Side-chain replacements in a minibinder against Shewanella Na(+)-translocating NADH-quinone reductase subunit B

The binder covers a surface of Shewanella Na(+)-translocating NADH-quinone reductase subunit B where strands expose hydrophobic side chains, bordered by loops and helices bearing polar and charged groups.

Target sequence, possibly a single domain: MTQQELIERFDAQTLAPTIINTADATHYLVGGEDELGNFYQLTAPNKRPLLYFSLDQAKTQLKQMGLTHAHFELCSAYDEMIGIEPQIADKSSIEIRF

Starting binder, a helical design of 88 residues: HRRRLRRVRRYIRQLERIARENPQVSDAAIRLVRRVAARLHRAAARGSRKRAEYWYAKLRILFEALFDPEEMRPIYRILRRLYRALFG

This is the structural model for those sequences.
Amino acid sequence: MTQQELIERFDAQTLAPTIINTADATHYLVGGEDELGNFYQLTAPNKRPLLYFSLDQAKTQLKQMGLTHAHFELCSAYDEMIGIEPQIADKSSIEIRF
Amino acid sequence: HRRRLRRVRRYIRQLERIARENPQVSDAAIRLVRRVAARLHRAAARGSRKRAEYWYAKLRILFEALFDPEEMRPIYRILRRLYRALFG
């Protein structure tokens, strides 16, 4: 999804601004999350995924889009409660401000 | 090993206290900090370096998400000491 498309969806409140730290902890994704938990990633104009290598870079991207807060999701590769599906309910998501 | 784990637990408690004492840190965020810290402590107690490195990184990232750069300065000092206790 392009930056302009995301801005329009954030203004319409059909997506919530979201930063995801990937399961391997090496980078961050920026995008929007709908009420069903689907994530729509910000991509370059050529549809290439945009990866961010620091949280500051991810925050700066959303700040440049006019935002002051977002959801932050901490994905896990090692859930010691194996057998508990990432439980849609097992949400490692918090609101952050910047 | 026991002495090392005691230091690890001490630094984890300092980090949890910082999160708990900040009024802008939500209860949900405090619970997440405790959960990640517990996983880190468990990995260290089991001697799994790979898992301990993973959960240390997640704990650091979580604090970076919750605190601005100025607030992170003293937190980085504690995280560095925790890293040395875990891996040094």

All structures are computed, and each effect comes from comparing predicted interfaces rather than from measurement. The binder meets the target through its second and third helices. Each round makes one or two replacements in the parent sequence, the best binder so far, and is judged against it.

Round 1 makes Arg51→His in helix 3, and predicted binding is improved. Arginine rests against target Tyr78, whereas histidine lies against Asp79 and Ile82 and hydrogen-bonds to the Asp79 backbone. The compact ring may fit this edge better, although binder Arg39 loses its salt bridge to target Asp79. His51 is carried forward.

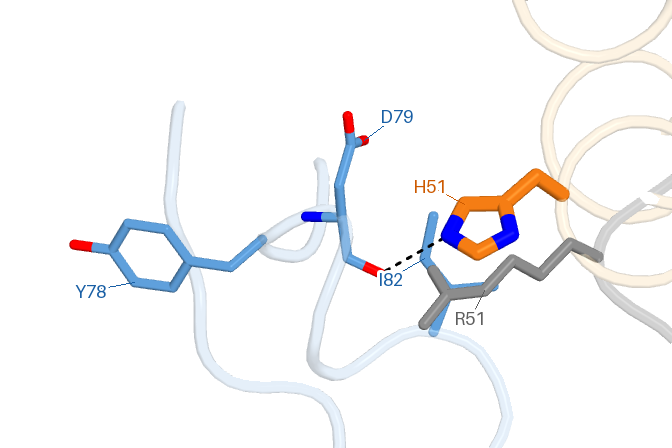
Arg51→His near target Tyr78, Asp79 and Ile82, with the old side chain gray, the new one orange and target residues blue. In every panel, a dashed line is a polar contact in that particular model; a bond that most other predictions lack is treated as absent in the text.

Round 2 examines Ala57→Asp in helix 3, and the result is a predicted loss relative to the parent sequence. Neither residue makes lasting contact with the target, so the cause may be aspartate's poor helix-forming tendency.

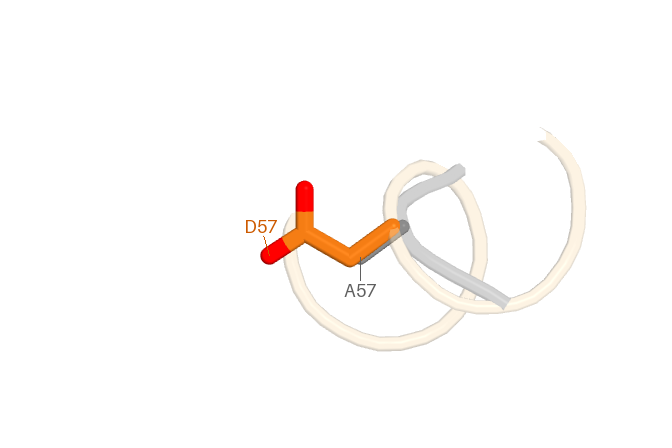
Ala57→Asp, with no target residue close enough to draw.

With Ala65→Pro in round 3, the modelled complex seems far more loosely bound. Alanine in helix 3 sits against target Phe72, and the variant has no reliable placement. The site probably suits a small, nonpolar, helix-forming residue, and proline lacks the amide hydrogen that a helix uses.

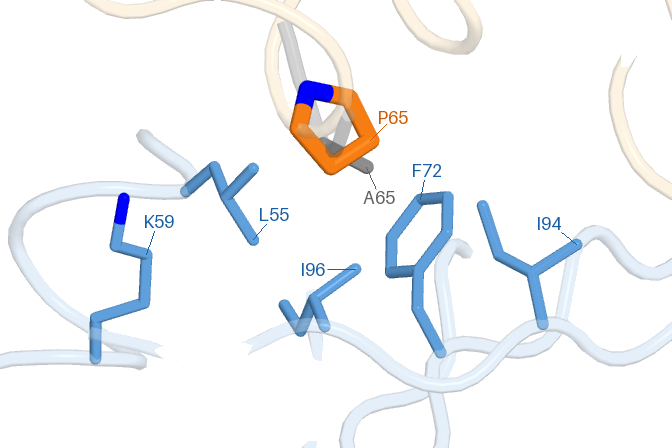
Ala65→Pro near target Lys59, Phe72 and Ile94.

If Trp55→Tyr and Ala65→Ser were made, as in round 4, binding would be expected to suffer greatly. In the parent sequence, Trp55 covers target Ser76 and Ile82 while Ala65 meets Phe72. The variant cannot be placed with confidence. Both replacements add a hydroxyl at a packing site, but their effects cannot be separated.

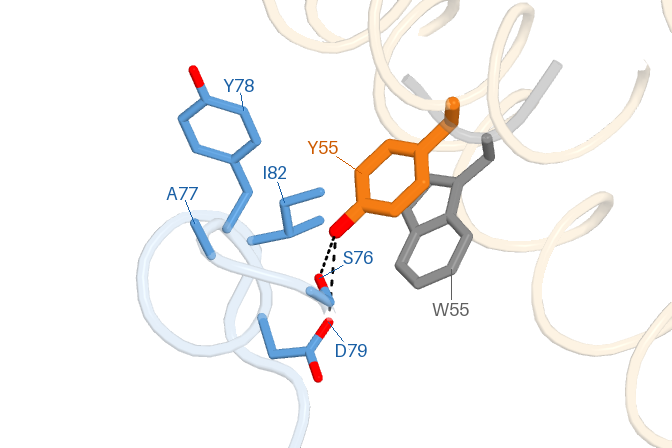
Trp55→Tyr near target Ser76, Tyr78 and Ile82.

In predicted binding, the Trp55→Glu variant of round 5 is severely impaired. Glutamate only grazes target Tyr78, giving up the contacts with Ser76 and Ile82, and binder Glu64 loses a backbone hydrogen bond to target Lys59. A flexible, charged side chain apparently cannot stand in for the broad indole ring.

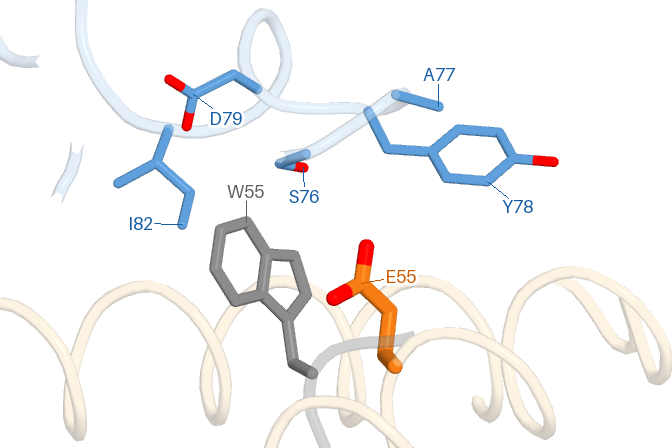
Trp55→Glu near target Ser76, Tyr78 and Ile82.

Round 6 tests Lys58→Tyr in helix 3, and the result is a large computed loss. Lysine lies along target Ala25 and Leu74 and hydrogen-bonds to Asn21 and the backbone of Thr22 and Cys75. Tyrosine yields no dependable complex, suggesting that this site needs a slender chain whose tip donates several hydrogen bonds.

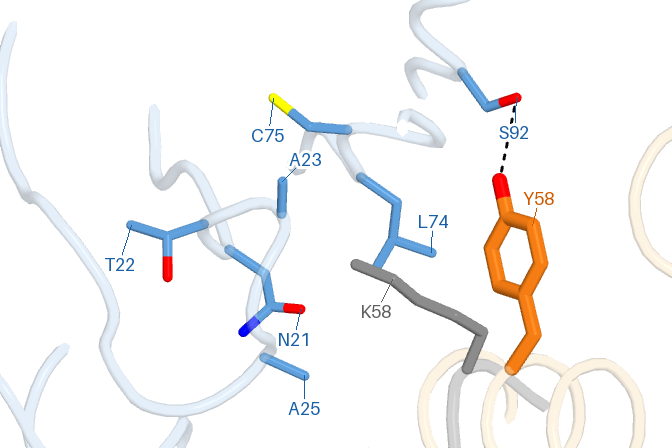
Lys58→Tyr near target Asn21, Thr22, Leu74 and Cys75.

With His1→Ser and Ala44→Leu in round 7, the modelled complex seems more tightly bound. Neither the amino terminus nor position 44 in helix 2 steadily touches the target, before or after, so contacts do not explain the gain. Both replacements enter the parent sequence.

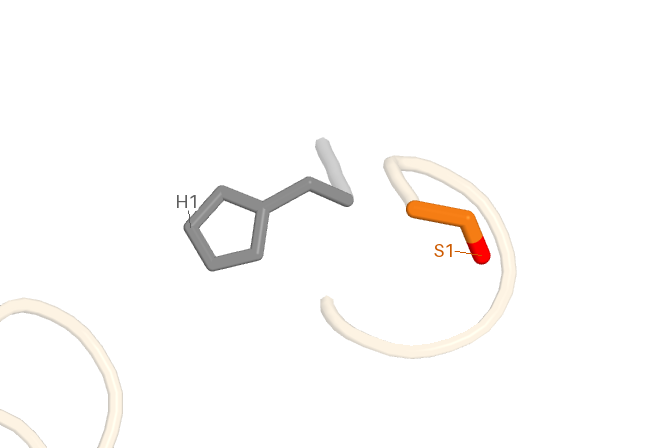
His1→Ser, with no target residue close enough to draw.

Making Leu62→Val and Phe67→Tyr in round 8 is predicted to improve binding. Leucine in helix 3 only brushes target Ile94, whereas valine settles against Leu74. Either ring at loop position 67 just reaches target Lys59. Binder Leu32 gains contact with target Ile94 and binder Ala65 a backbone hydrogen bond to Lys59, while binder Arg39 and Lys50 release target Ser76 and Ile82. Closer seating on the strands may be responsible, though neither replacement is tested alone. Both are kept.

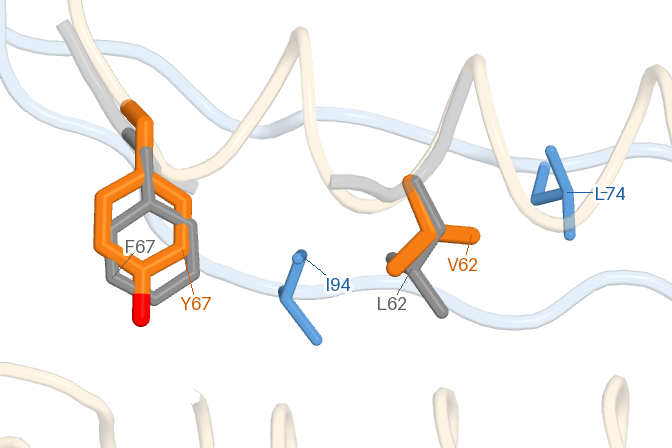
Leu62→Val and Phe67→Tyr, with target Leu74 and Ile94.

Binding-wise, the Glu64→Phe variant of round 9 is predicted to be impaired. This helix 3 position keeps its backbone hydrogen bond to target Lys59, but the neighboring Ala65 loses its own. The bulky ring may shift the end of the helix.

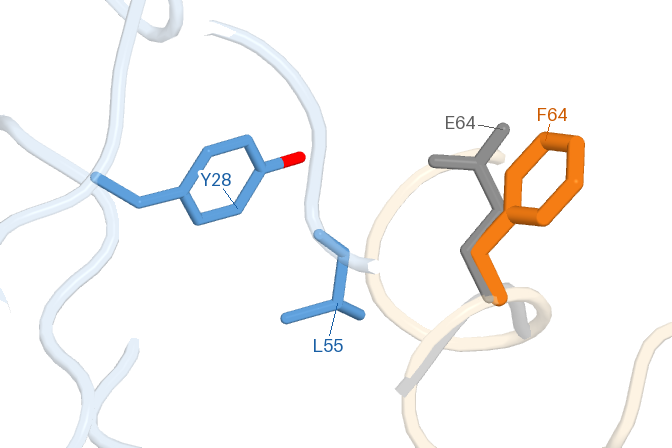
Glu64→Phe near target Tyr28 and Leu55.

Round 10 examines Ala28→Gly with Val62→Asp, and the result is a large predicted loss. Ala28 in helix 2 skims target Ile94 and Val62 meets Leu74, but the variant finds no convincing position. Burying a charge against leucine is probably costly, and glycine may also loosen its helix.

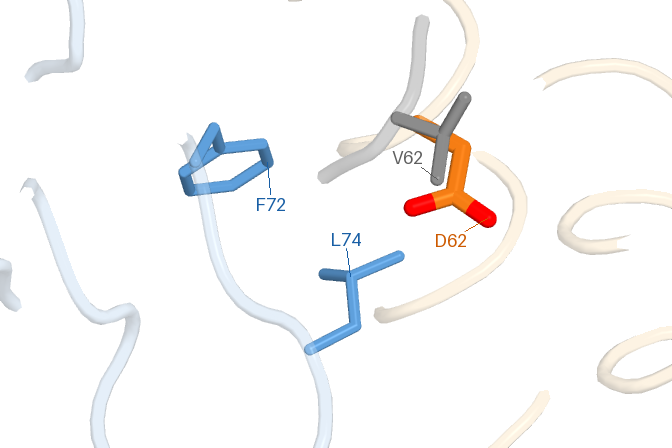
Val62→Asp near target Phe72 and Leu74.

With Tyr54→Val and Lys58→His in round 11, the modelled complex seems much more loosely bound. Tyrosine in helix 3 hydrogen-bonds to the backbone of target Ala23 and Ala77, while valine scarcely reaches the surface. Histidine keeps the bond to target Asn21 and adds one to Ala23, but loses those to Thr22 and Cys75. Binder Arg46 and His51 also let go of target Asp79. Either shortened side chain could contribute.

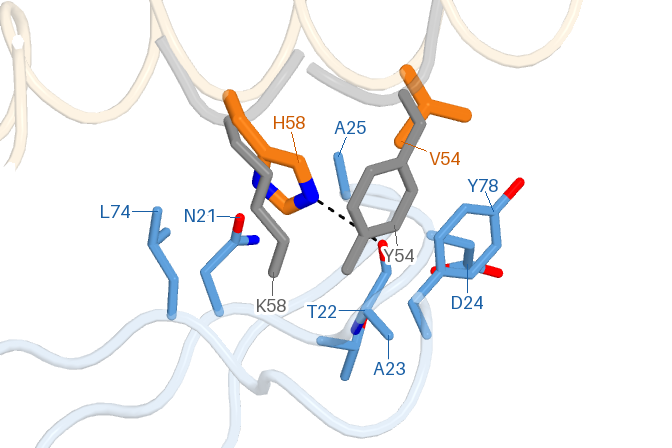
Tyr54→Val and Lys58→His near target Asn21, Ala23, Ala25 and Leu74.

If Ile61→Gly were made, as in round 12, binding would be expected to weaken sharply. Isoleucine in helix 3 nestles among target Asn21, Tyr28 and Phe72, and without it no trustworthy arrangement emerges. Glycine presumably leaves a cavity and makes the helix more flexible.

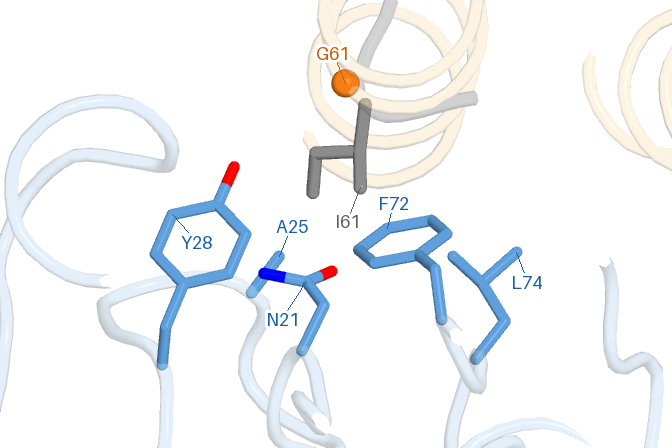
Ile61→Gly near target Asn21, Tyr28 and Phe72.

Predicted binding of the round 13 variant, Ala28→Val with Trp55→Phe, is greatly impaired. Valine, like alanine, makes only glancing contact. Phenylalanine retains target Ile82 but trades Ser76 for Asp79 and Ile84. Binder Ala29 and Leu32 leave target Ile94, and binder Arg46 loses its salt bridge to Asp79. Despite some new contacts, either replacement may have unseated helix 2.

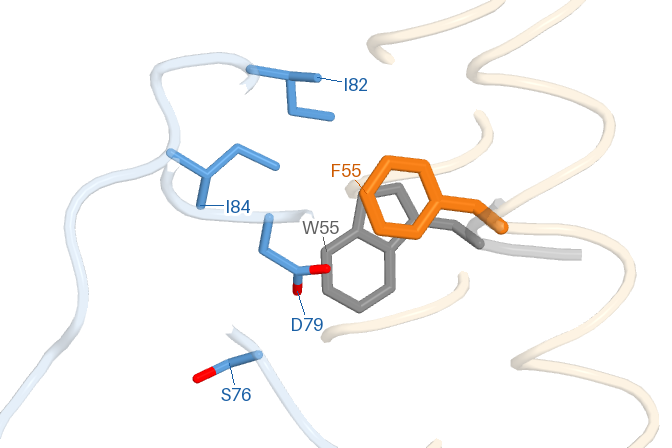
Trp55→Phe near target Ser76, Asp79, Ile82 and Ile84.

Round 14 tests Ala29→Val in helix 2, and the computed result falls far below the parent sequence. Both residues touch target Ile94, and binder Lys50 even gains contact with Ile82, so the contacts leave the loss unexplained. A branched side chain may be too bulky here.

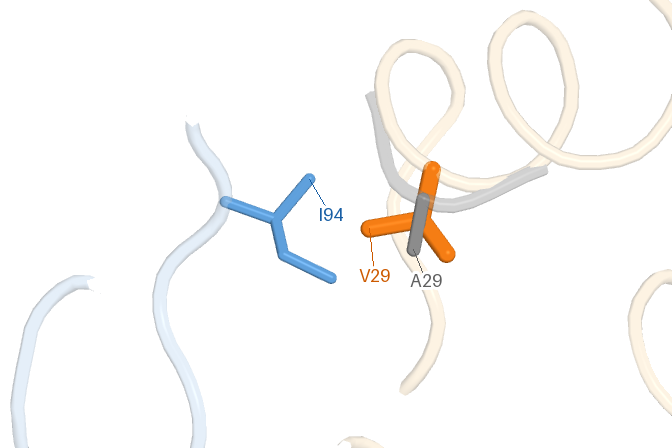
Ala29→Val beside target Ile94.

With Arg35→Gln and Pro69→Asp in round 15, the modelled complex seems far less tightly bound. Glutamine in helix 2 preserves the hydrogen bond to target Ser92 but not the salt bridge to Asp90. In helix 4, proline lightly touches target Asp56, and aspartate puts a like charge beside it. Binder Arg46 and His51 also lose target Asp79. Both changes plausibly worsen the match to an acidic surface.

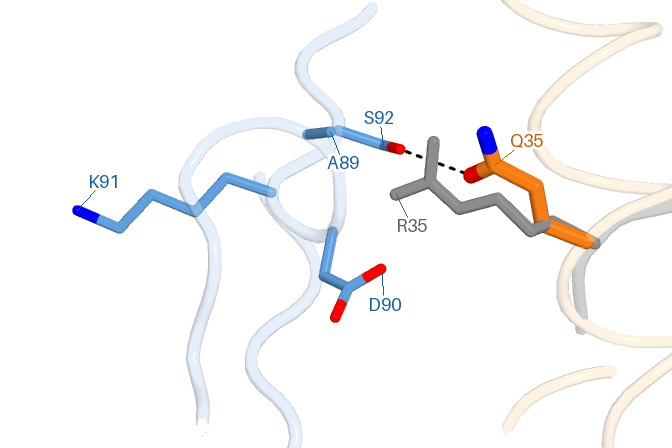
Arg35→Gln near target Asp90 and Ser92.

Making His51→Arg and Tyr67→Phe in round 16, which restores two starting residues, is predicted to compromise binding severely. Arginine exchanges target Asp79 and Ile82 for Tyr78 and a salt bridge to Glu80, while position 67 still grazes Lys59. Binder Arg46 loses its salt bridge, and binder Ala65 its hydrogen bond. Round 1 suggests that position 51 bears at least part of the cost.

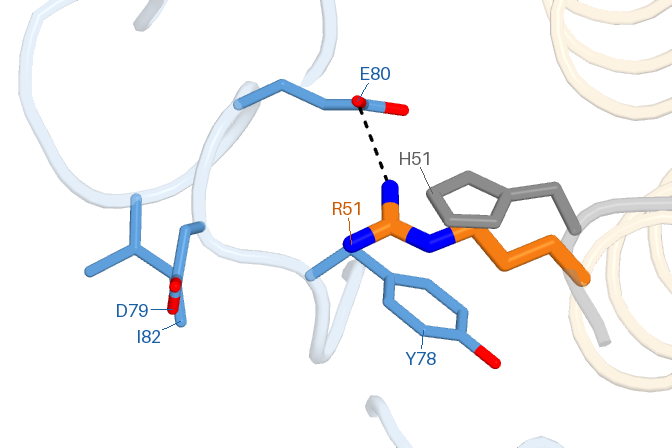
His51→Arg near target Tyr78, Asp79, Glu80 and Ile82.

In computed binding, the round 17 variant, Ala65→Glu with Pro69→His, is heavily impaired. The original residues lie against target Phe72 and near Asp56, respectively, and the variant's placement is uncertain. A long, charged side chain probably fits poorly against Phe72, though histidine may contribute.

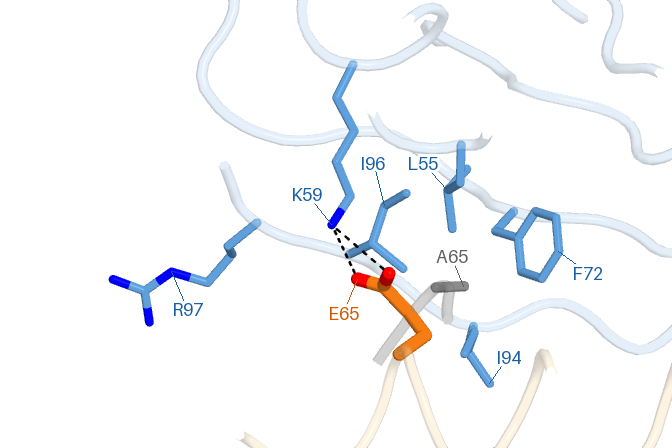
Ala65→Glu near target Leu55, Lys59, Phe72 and Ile96.

Round 18 examines Arg35→Phe with Ala65→Thr, and the result is a large predicted loss. No reliable complex is obtained. Phenylalanine cannot reproduce arginine's bonds to target Asp90 and Ser92, and threonine may crowd Phe72, so either could be responsible.

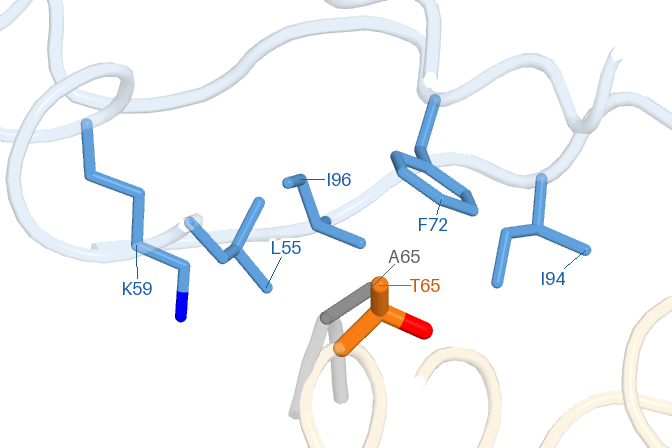
Ala65→Thr near target Lys59, Phe72 and Ile94.

The best design is that of round 8, which carries His1→Ser, Ala44→Leu, Arg51→His, Leu62→Val and Phe67→Tyr and is predicted to bind far better than the starting binder.

Final sequence: SRRRLRRVRRYIRQLERIARENPQVSDAAIRLVRRVAARLHRALARGSRKHAEYWYAKLRIVFEALYDPEEMRPIYRILRRLYRALFG

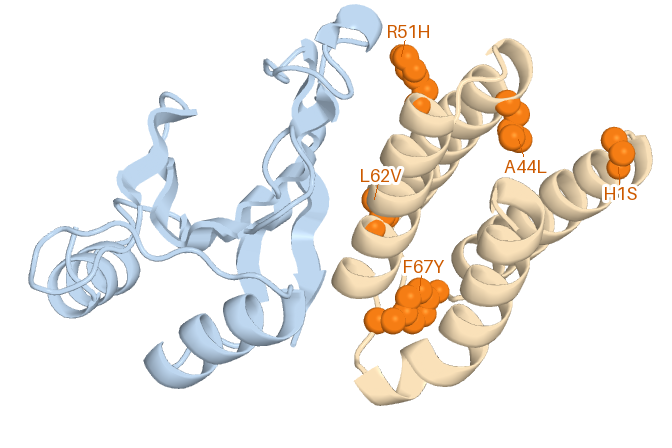
The final complex, with the target pale blue, the binder pale orange and side chains that differ from the start as orange spheres.

The predictions favor a binder with closely fitted nonpolar side chains over the target's strands: Ile61 and Ala65 on target Phe72, Val62 on Leu74, and Ala29, Leu32 and Leu66 on Ile94. Positions 29 and 65 fare best as alanine, although only proline is tested alone at 65. Beside this patch, they favor Lys58, Tyr54 and His51 for hydrogen bonds to the target backbone, and the large ring of Trp55 over target Ser76 and Ile82. Binder Arg35 and Arg46 supply positive partners for target Asp90 and Asp79.

The predictions disfavor proline or glycine in the contacting helices, acidic residues at packing sites or beside target Asp56, and rings in place of Lys58 or Glu64, with less certainty wherever replacements come in pairs.